# Designing a minibinder against a myosin motor domain

The surface this binder covers combines an exposed β-strand, whose backbone offers hydrogen bonds, with neighbouring helices rich in nonpolar side chains. It belongs to a myosin motor domain-containing protein from Bilateria. Everything said here about structures and binding comes from computed predictions, not measurements.

Target sequence: GDYIWIEPSSGREFDVAIGARVVSSEGRRIQVINDDCKEQWIATDRRIKTMHPSSIHGVEDMISLGDLHEAGILRNLLIRYNENLIYTYTGSILVAVNPYQILPIYTADQIKMYKDRKIGELPPHIFAIGDNAYTNMKRFAQDQCVIISGESGAGKTESTKLILQFLAAISGQHSWIEQQILEANPILEGF

Starting binder: MKKKKKKRRIILILDLDFNSDDFDVVVVDVFEEDGEVDELKVTLYSFKGGKLEKKDEFKIKLN

Here is the predicted structure of the unmutated complex.
């Protein structure tokens, strides 16, 4: 069935459209399965809109979304989060959703993989942000600034630790330096 | 022979004020000698009352 956006019935304040797939149609109503896998019938006078193909299964960079609105952004992040894909680009901006668990995506092999790769060449990752700052600093002989935004509990400190880990690792040229970073960095241990 | 270290900065700004003892700005000074990075100095600041207040610093030796 077709994928659609179901607009809020109570007004446009405080609610966003939700994604759903049409499973049947009977006269004055349609049956849908929403993204929470709940089935419901919706009257034909309900405001709905066709979902853009790019929104159906999600994208790595949200500048590619055809439904670039609040609901489309939230749904894209949710789909990816449910697959443990906590990072999503919006151009040069990285959106990170805190997984509240340790994921196996911060290994030494991943640091090596993202070194000297431009944003967009590999899947979205905080290491790409770190490498971009480091590479631009070296190429242009200019200080760099990375802004990490979010509410408390959004993972700002963890993102900071990951950037520091990356910078130290790519600045050194030996695998034993990674162990020295762990031994020398009370800020990472204190958080 | 006299060696000169070059210093460049990567500044991390944590954009939210929750009135904690946490840090808001991290300055990473990248020191190079002979074209290779040999040290990082990390300085943590909080931003209170329109001023940066140093909270901590540490160094990471890479050679």
């Amino acid at each position: 069935g077709d994928y659609i956006w179901i607009e809020p019935s109570s007004g446009r304040e405080f609610d966003v459209a939700i994604g759903a797939r049409v499973v049947s149609s009977e006269g004055r109503r349609i049956q849908v399965i929403n993204d929470d896998c709940k089935e419901q019938w919706i009257a034909t006078d309900r405001r709905i809109k066709t979902m853009h193909p790019s929104s159906i299964h999600g994208v790595e960079d949200m500048i590619s979304l055809g439904d670039l609105h609040e609901a489309g952004i939230l749904r894209n992040l949710l789909i990816r989060y449910n697959e443990n894909l906590i990072y999503t680009y919006t151009g040069s901006i990285l959106v990170a959703v805190n997984p509240y668990q340790i994921l196996p995506i911060y290994t030494a092999d991943q640091i090596k993989m993202y070194k000297d790769r431009k944003i967009g060449e590999l899947p979205p990752h905080i290491f790409a942000i770190g490498d971009n700052a480091y590479t631009n600093m070296k190429r242009f002989a200019q200080d760099q600034c990375v802004i990490i935004s979010g509410e408390s509990g959004a993972g700002k400190t963890e993102s900071t630790k990951l950037i520091l880990q990356f910078l130290a690792a790519i600045s050194g040229q030996h695998s034993w330096i990674e162990q020295q970073i762990l031994e020398a960095n009370p800020i990472l241990e204190g958080f | 022979m006299k060696k000169k270290k070059k210093k460049r900065r990567i500044i991390l700004i944590l954009d939210l004020d929750f009135n904690s003892d946490d840090f808001d700005v991290v300055v990473v000074d990248v020191f190079e000698e002979d074209g290779e990075v040999d040290e990082l100095k990390v300085t943590l600041y909080s931003f209170k009352g329109g001023k940066l207040e140093k909270k901590d610093e540490f160094k990471i030796k890479l050679n």

The binder has 63 residues, so every three-digit position below belongs to the target. Its first strand pairs with the target strand from Q144 to I148, while its other three strands lie across the helices, from Y134 and K138 past L164 and S171 to I187. Each trial mutates the incumbent, the best design so far, and is compared with it.

## The paired strand and the helical face

Trial 1 makes D15→L in the first strand. As a result, predicted affinity toward the target is gained. The aspartate offers only a backbone hydrogen bond to target I148. Leucine keeps that bond and also rests against I147 and S149, so the likely benefit is a side chain that covers surface beside the paired backbone. This design becomes the incumbent.

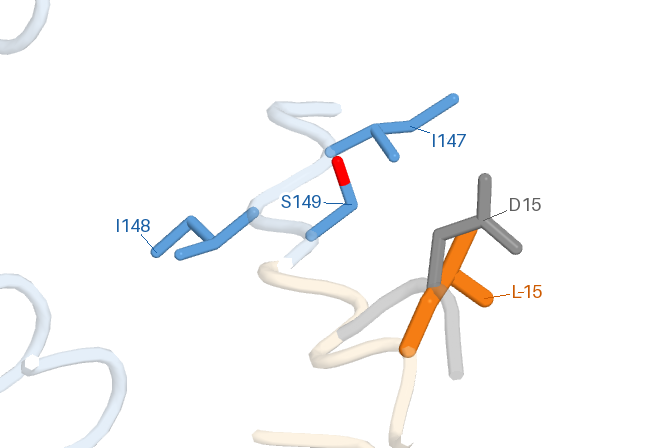
D15→L beside target I147, I148 and S149, with the old side chain in gray, the new one in orange and target residues in blue. In every panel, a dashed line is a polar contact in that particular model; only those that persist from model to model count as bonds in the text.

Trial 2 makes V37→H in the third strand, and binding is predicted to hold. Valine sits against target Y134 and S171; histidine keeps both contacts and adds a hydrogen bond to Y134. An exposed hydrogen bond competes with water, which may explain why it brings no clear gain. Valine stays.

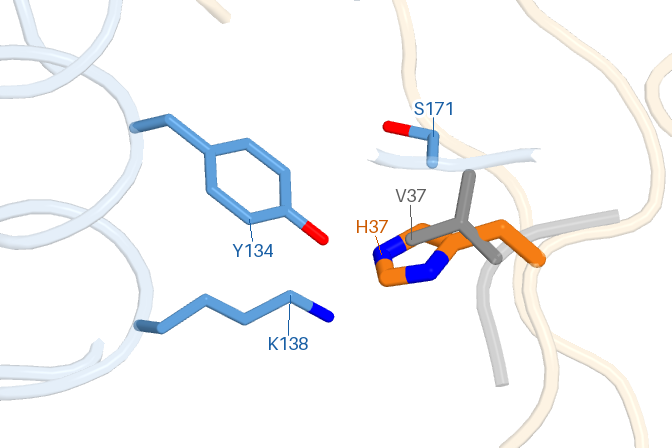
V37→H with target Y134, K138 and S171.

Trial 3 combines L15→E, V30→F, F31→L and K61→N. Carrying these, the binder is expected to attach with about equal firmness. Glutamate retains the leucine's contacts and hydrogen-bonds to target S149, which suggests that reach may matter more than hydrophobicity at this position. In the second strand, F30 extends from target M137 to Y134 and L167, while position 31 stays off the target. N61 preserves the lysine's backbone bond to Q180. Gains and losses could be cancelling, and none of these mutations is kept.

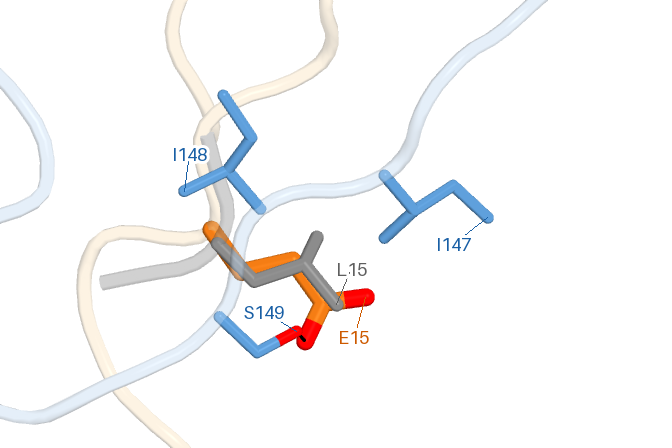
L15→E with target I147, I148 and S149.

Trial 4 brings D24→N, E32→D, L40→N and I60→V. Under these, modelled affinity moves downward. The shorter D32 loses the salt bridge to target K138, and polar N40 only grazes L167 and A168, where leucine sat snugly. V60 trades A168 and Q180 for I177, and position 24 still meets F191. The lost charge pair and thinner nonpolar contact are both plausible causes, so the incumbent stands with no single culprit identified.

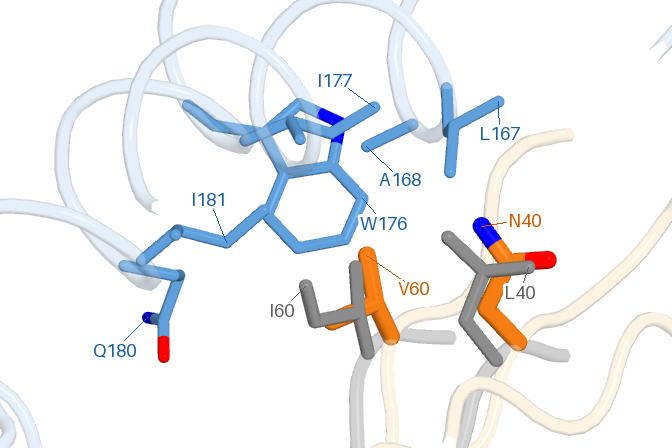
I60→V and L40→N near target L167, A168, I177 and Q180.

Trial 5 makes L15→I, D24→L, L40→F and V42→T. As a result, predicted affinity is lost, and the binder shifts on the target. I15 gives up the backbone bond to I148 and faces K156, T160 and F191. F40 leaves L167 and A168 for S171, T42 largely loses valine's contact with L164, and L24 remains on F191. Disturbed strand pairing and a hydroxyl facing a nonpolar helix could each contribute. The set is discarded.

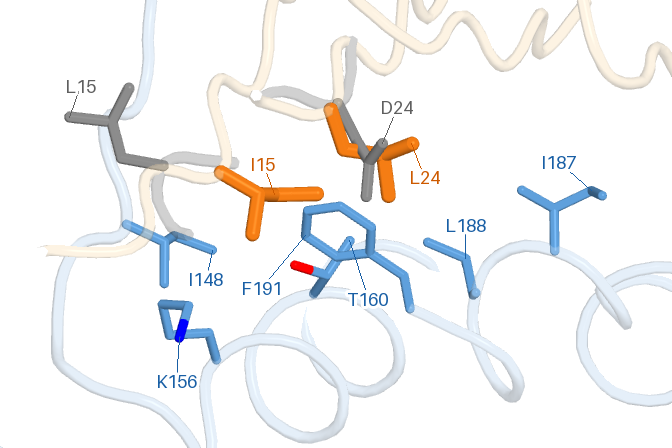
L15→I and D24→L with target I148, K156, T160 and F191, the old binder laid onto the new pose.

## The first strand and the interface margins

Trial 6 makes R9→E near the beginning of the first strand. Binding is predicted to worsen sharply. Arginine lies against target D143, and its backbone bonds to D143 and Q144. In the shifted pose, glutamate touches M137, A141, Q142 and D143 but makes neither bond, and binder R8 loses its hold on M137 and A141. A reasonable inference is that a negative charge suits the neighbourhood of D143 poorly and unsettles the strand. Arginine stays.

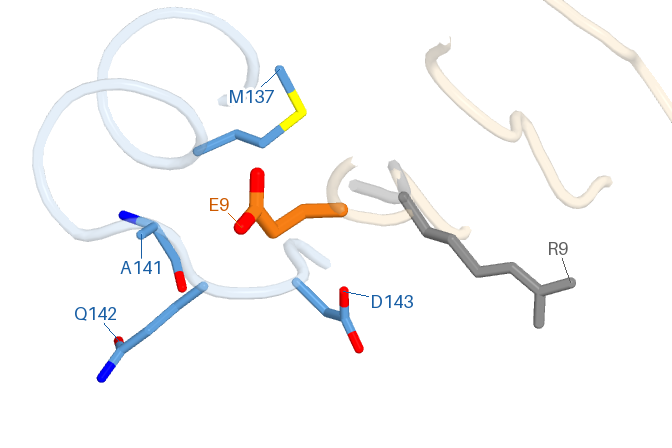
R9→E with target M137, A141, Q142 and D143.

Trial 7 combines R9→H, I13→Q, L16→I and D56→L. Carrying these, the binder is expected to attach less firmly. The first strand slides along the target: H9 moves to M137 and A141, and Q13 exchanges isoleucine's backbone bonds to V146 and I148 for contact with T160 and I163. Position 16, previously peripheral, now pairs with I148 and G150, while position 56 stays on I187. Placing a polar glutamine against the helix may be costly, as may losing the arginine. The incumbent is unchanged.

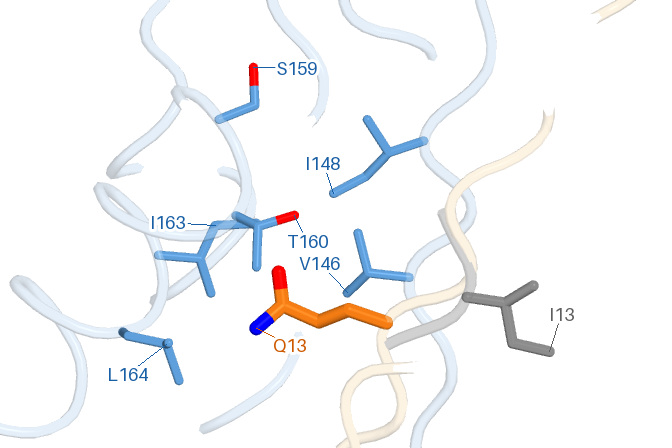
I13→Q with target V146, I148, T160 and I163, the old binder laid onto the new pose.

Trial 8 makes Y45→F in the third strand. Under this mutation, predicted affinity hardly moves. Tyrosine only brushes target F191, and phenylalanine has no lasting contact, so the hydroxyl appears dispensable. The pose shifts, with binder R9 replacing R8 at M137 and A141, but that brings no clear advantage. Y45 is retained.

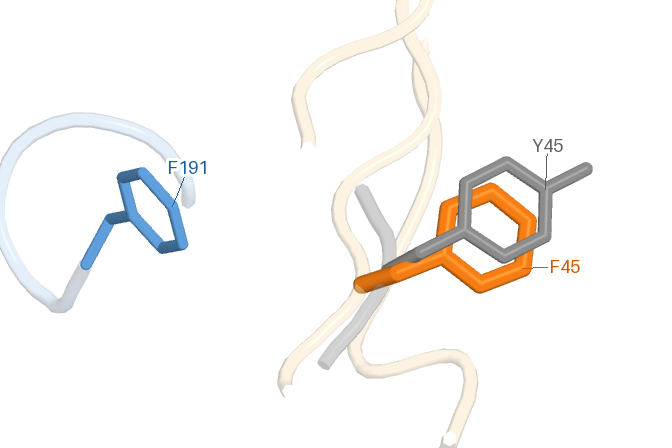
Y45→F near target F191.

Trial 9 makes F18→Y in the loop after the first strand. As a result, predicted affinity is neither gained nor lost. Phenylalanine just reaches target E151, and tyrosine makes no consistent contact. The added hydroxyl seems to find no partner, and F18 stays.

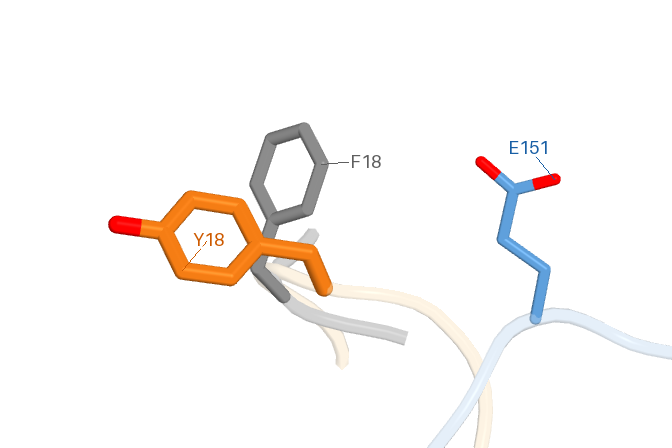
F18→Y near target E151.

Trial 10 makes I10→M, L12→V, L40→D and I60→L. Binding with these is predicted to worsen, and the binder adopts a different pose. In the incumbent, I10 nestles among target A133, Y134, M137 and L167, while L12 meets V146, T160 and I163. Now M10 lies by S149, and V12 only skims C145 and V146. D40 and L60 lose the helical contacts around A168 altogether. Several nonpolar anchors change at once, which probably removes the preference for the original placement. None is carried forward.

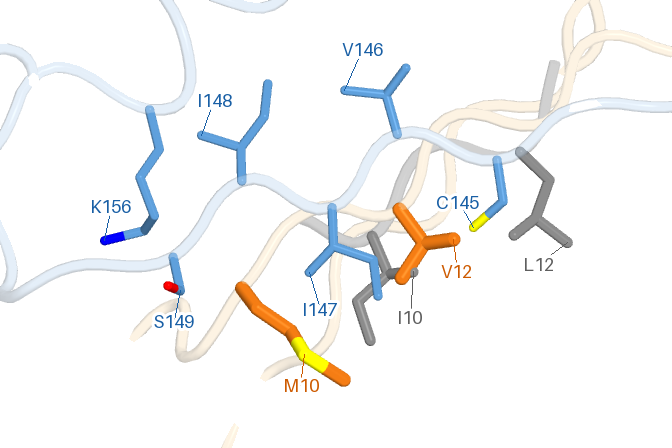
I10→M and L12→V along target C145 to S149, the old binder laid onto the new pose.

## The rim around target Y134 and S171

Trial 11 makes V37→I. Carrying it, the binder is expected to attach more firmly. Isoleucine keeps valine's contact with target Y134 and reaches I170 in place of S171, so its extra carbon may supply a better nonpolar fit. The pose also shifts, with binder R9 taking over from R8 at M137 and A141. That exchange occurs without benefit in trials 2 and 8, so it seems insufficient to explain the gain. This is the new incumbent.

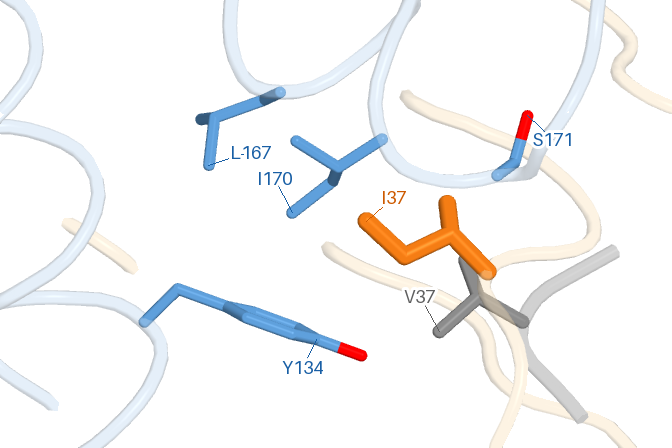
V37→I with target Y134, L167, I170 and S171.

Trial 12 combines G35→S, I37→V, L44→F and L62→Y. Under these, modelled affinity moves upward. Near the binder's C-terminus, L62 touches target A168; tyrosine hydrogen-bonds to the backbone of that residue and spreads over S171, G172 and Q180. F44 keeps F191 and exchanges I187 and L188 for L164. Loop residue S35 preserves glycine's backbone bond to K138, and V37 returns to Y134 and S171. This trial alone cannot divide the credit. All four mutations enter the incumbent, including the reversal at position 37.

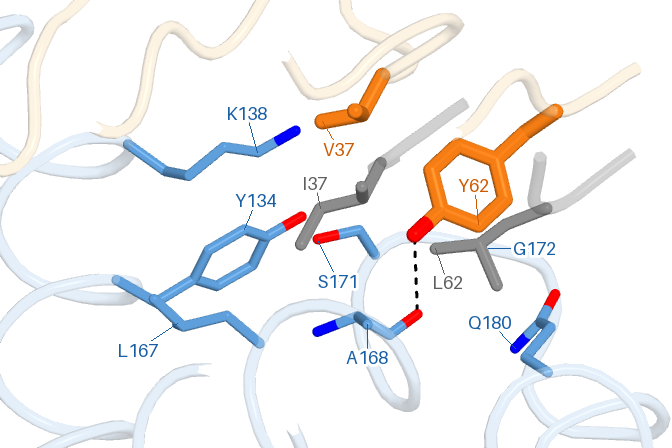
L62→Y and I37→V with target Y134, A168, S171, G172 and Q180.

Trial 13 makes Y62→L. As a result, predicted affinity is lost. Leucine touches target S171 and I177 but gives up G172, Q180 and the hydrogen bond to A168. This single reversal shows that tyrosine contributes in the present design, probably because it pairs a broad ring with a hydroxyl that can reach the target backbone. Y62 stays.

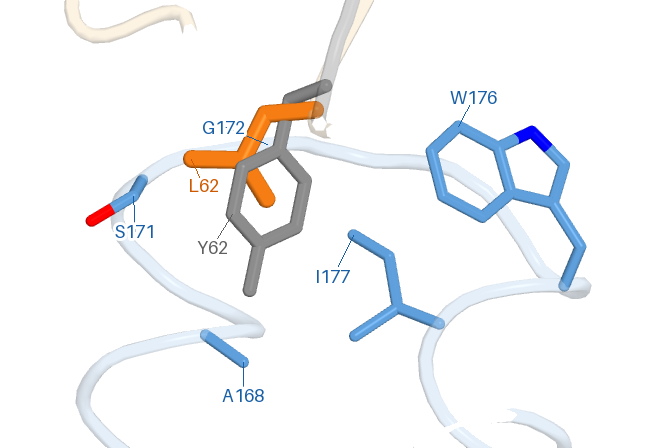
Y62→L with target A168, S171, G172 and I177, the old binder laid onto the new pose.

## The nonpolar patches and the strand pairing

Trial 14 makes F58→M in the fourth strand, and binding is predicted to hold. Phenylalanine covers target I187, L188 and F191; methionine keeps I187 and L188. A flexible nonpolar side chain apparently serves about as well as a ring here. With no clear gain, F58 remains.

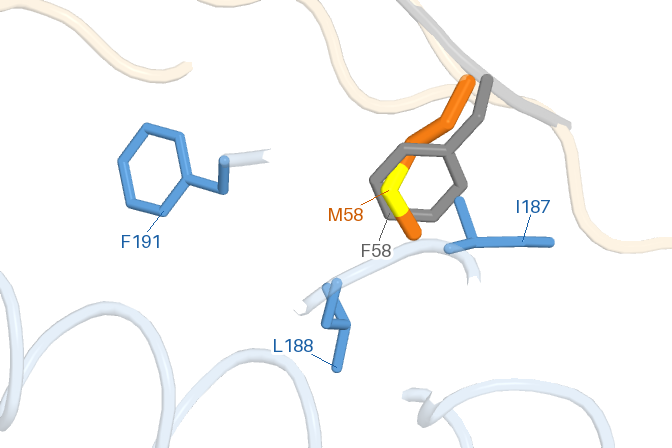
F58→M with target I187, L188 and F191.

Trial 15 makes V37→P. Carrying it, the binder is expected to attach far less firmly. Proline still touches target S171 but loses Y134, which valine, histidine and isoleucine all reach. It also lacks a backbone NH and fits poorly in a β-strand, so it may distort the binder's sheet. Contacts change as far away as binder D56 and F58, consistent with that reading. Valine is kept.

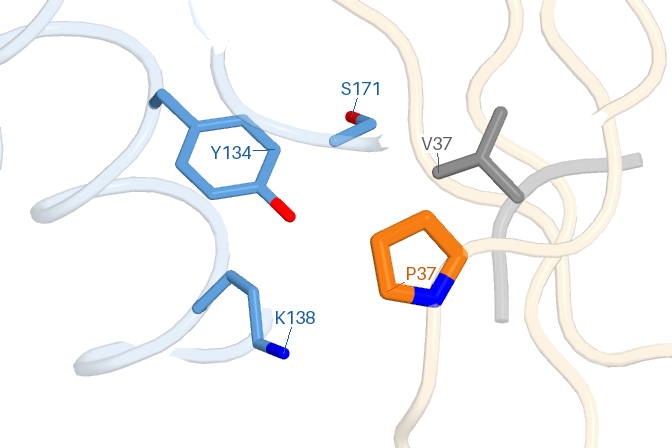
V37→P with target Y134, K138 and S171.

Trial 16 makes L16→M. Under it, predicted affinity stays about where it is. In this incumbent the first strand sits one residue along from its starting register, so L16 pairs with target I148 and G150 and leans on I147 and S149. Methionine loses the side-chain contacts but keeps the backbone bonds, which may be what matters most here. Leucine remains.

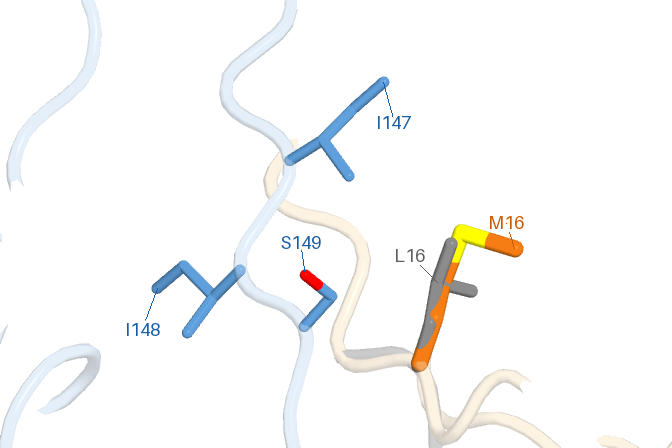
L16→M with target I147, I148 and S149.

Trial 17 makes L12→M, L40→Q, F44→M and F58→G. As a result, a great deal of predicted affinity is lost, and the binder cannot be placed reliably, so its new contacts are unknown. In the incumbent, L12 pairs with target Q144 and V146, L40 meets S171, F44 covers L164 and F191, and F58 covers I187, L188 and F191. Removing both rings, one in favour of glycine, could strip the nonpolar patch and loosen the binder's fold. The set is rejected.

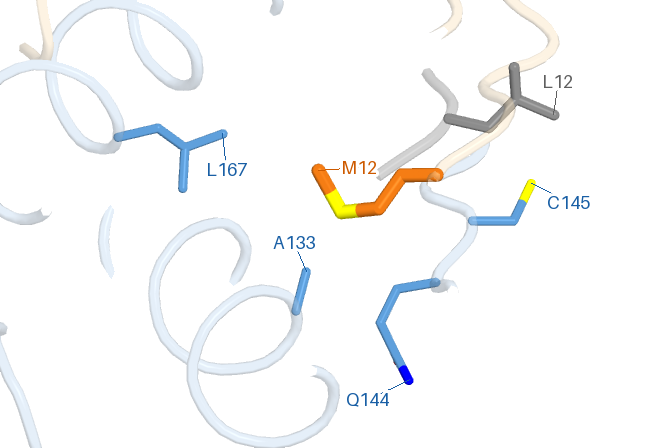
L12→M with target A133, Q144, C145 and L167, the variant laid onto the earlier design's pose.

## The interface as a whole

The best design is the one from trial 12, which differs from the start by D15→L, G35→S, L44→F and L62→Y. It is predicted to bind far better than the starting design, and its interface is modelled with confidence.

Final binder: MKKKKKKRRIILILLLDFNSDDFDVVVVDVFEEDSEVDELKVTFYSFKGGKLEKKDEFKIKYN

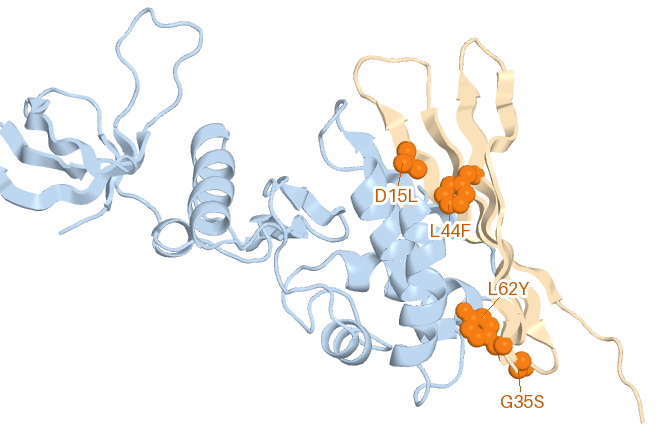
The final complex, with the target in pale blue, the binder in pale orange and side chains that differ from the start as orange spheres.

The predictions favor a binder built around backbone pairing with the target strand from Q144 to G150. In the final register, binder I10, L12, L14 and L16 provide that pairing. The nonpolar residues between them face the helices: I11 sits among A133, Y134, M137 and L167, and I13 and L15 meet T160. Arginine is preferred to glutamate at position 9, near target A141 and D143.

Across the helices, the favored design has nonpolar side chains at binder positions 42, 44 and 58 to cover target L164, I187, L188 and F191, with phenylalanine or methionine acceptable at 58. Position 37 suits valine or isoleucine against Y134. E32 has the length to form a salt bridge with K138, and tyrosine at 62 outperforms leucine by the helix end around A168 and G172.

The clearest things to avoid are glutamate at 9 and proline at 37. The predictions also disfavor combinations that replace L40 or strip nonpolar bulk from the helical face, although those mutations are never tested singly. Adding or removing a hydroxyl at the margins, as at positions 18 and 45, makes little predicted difference.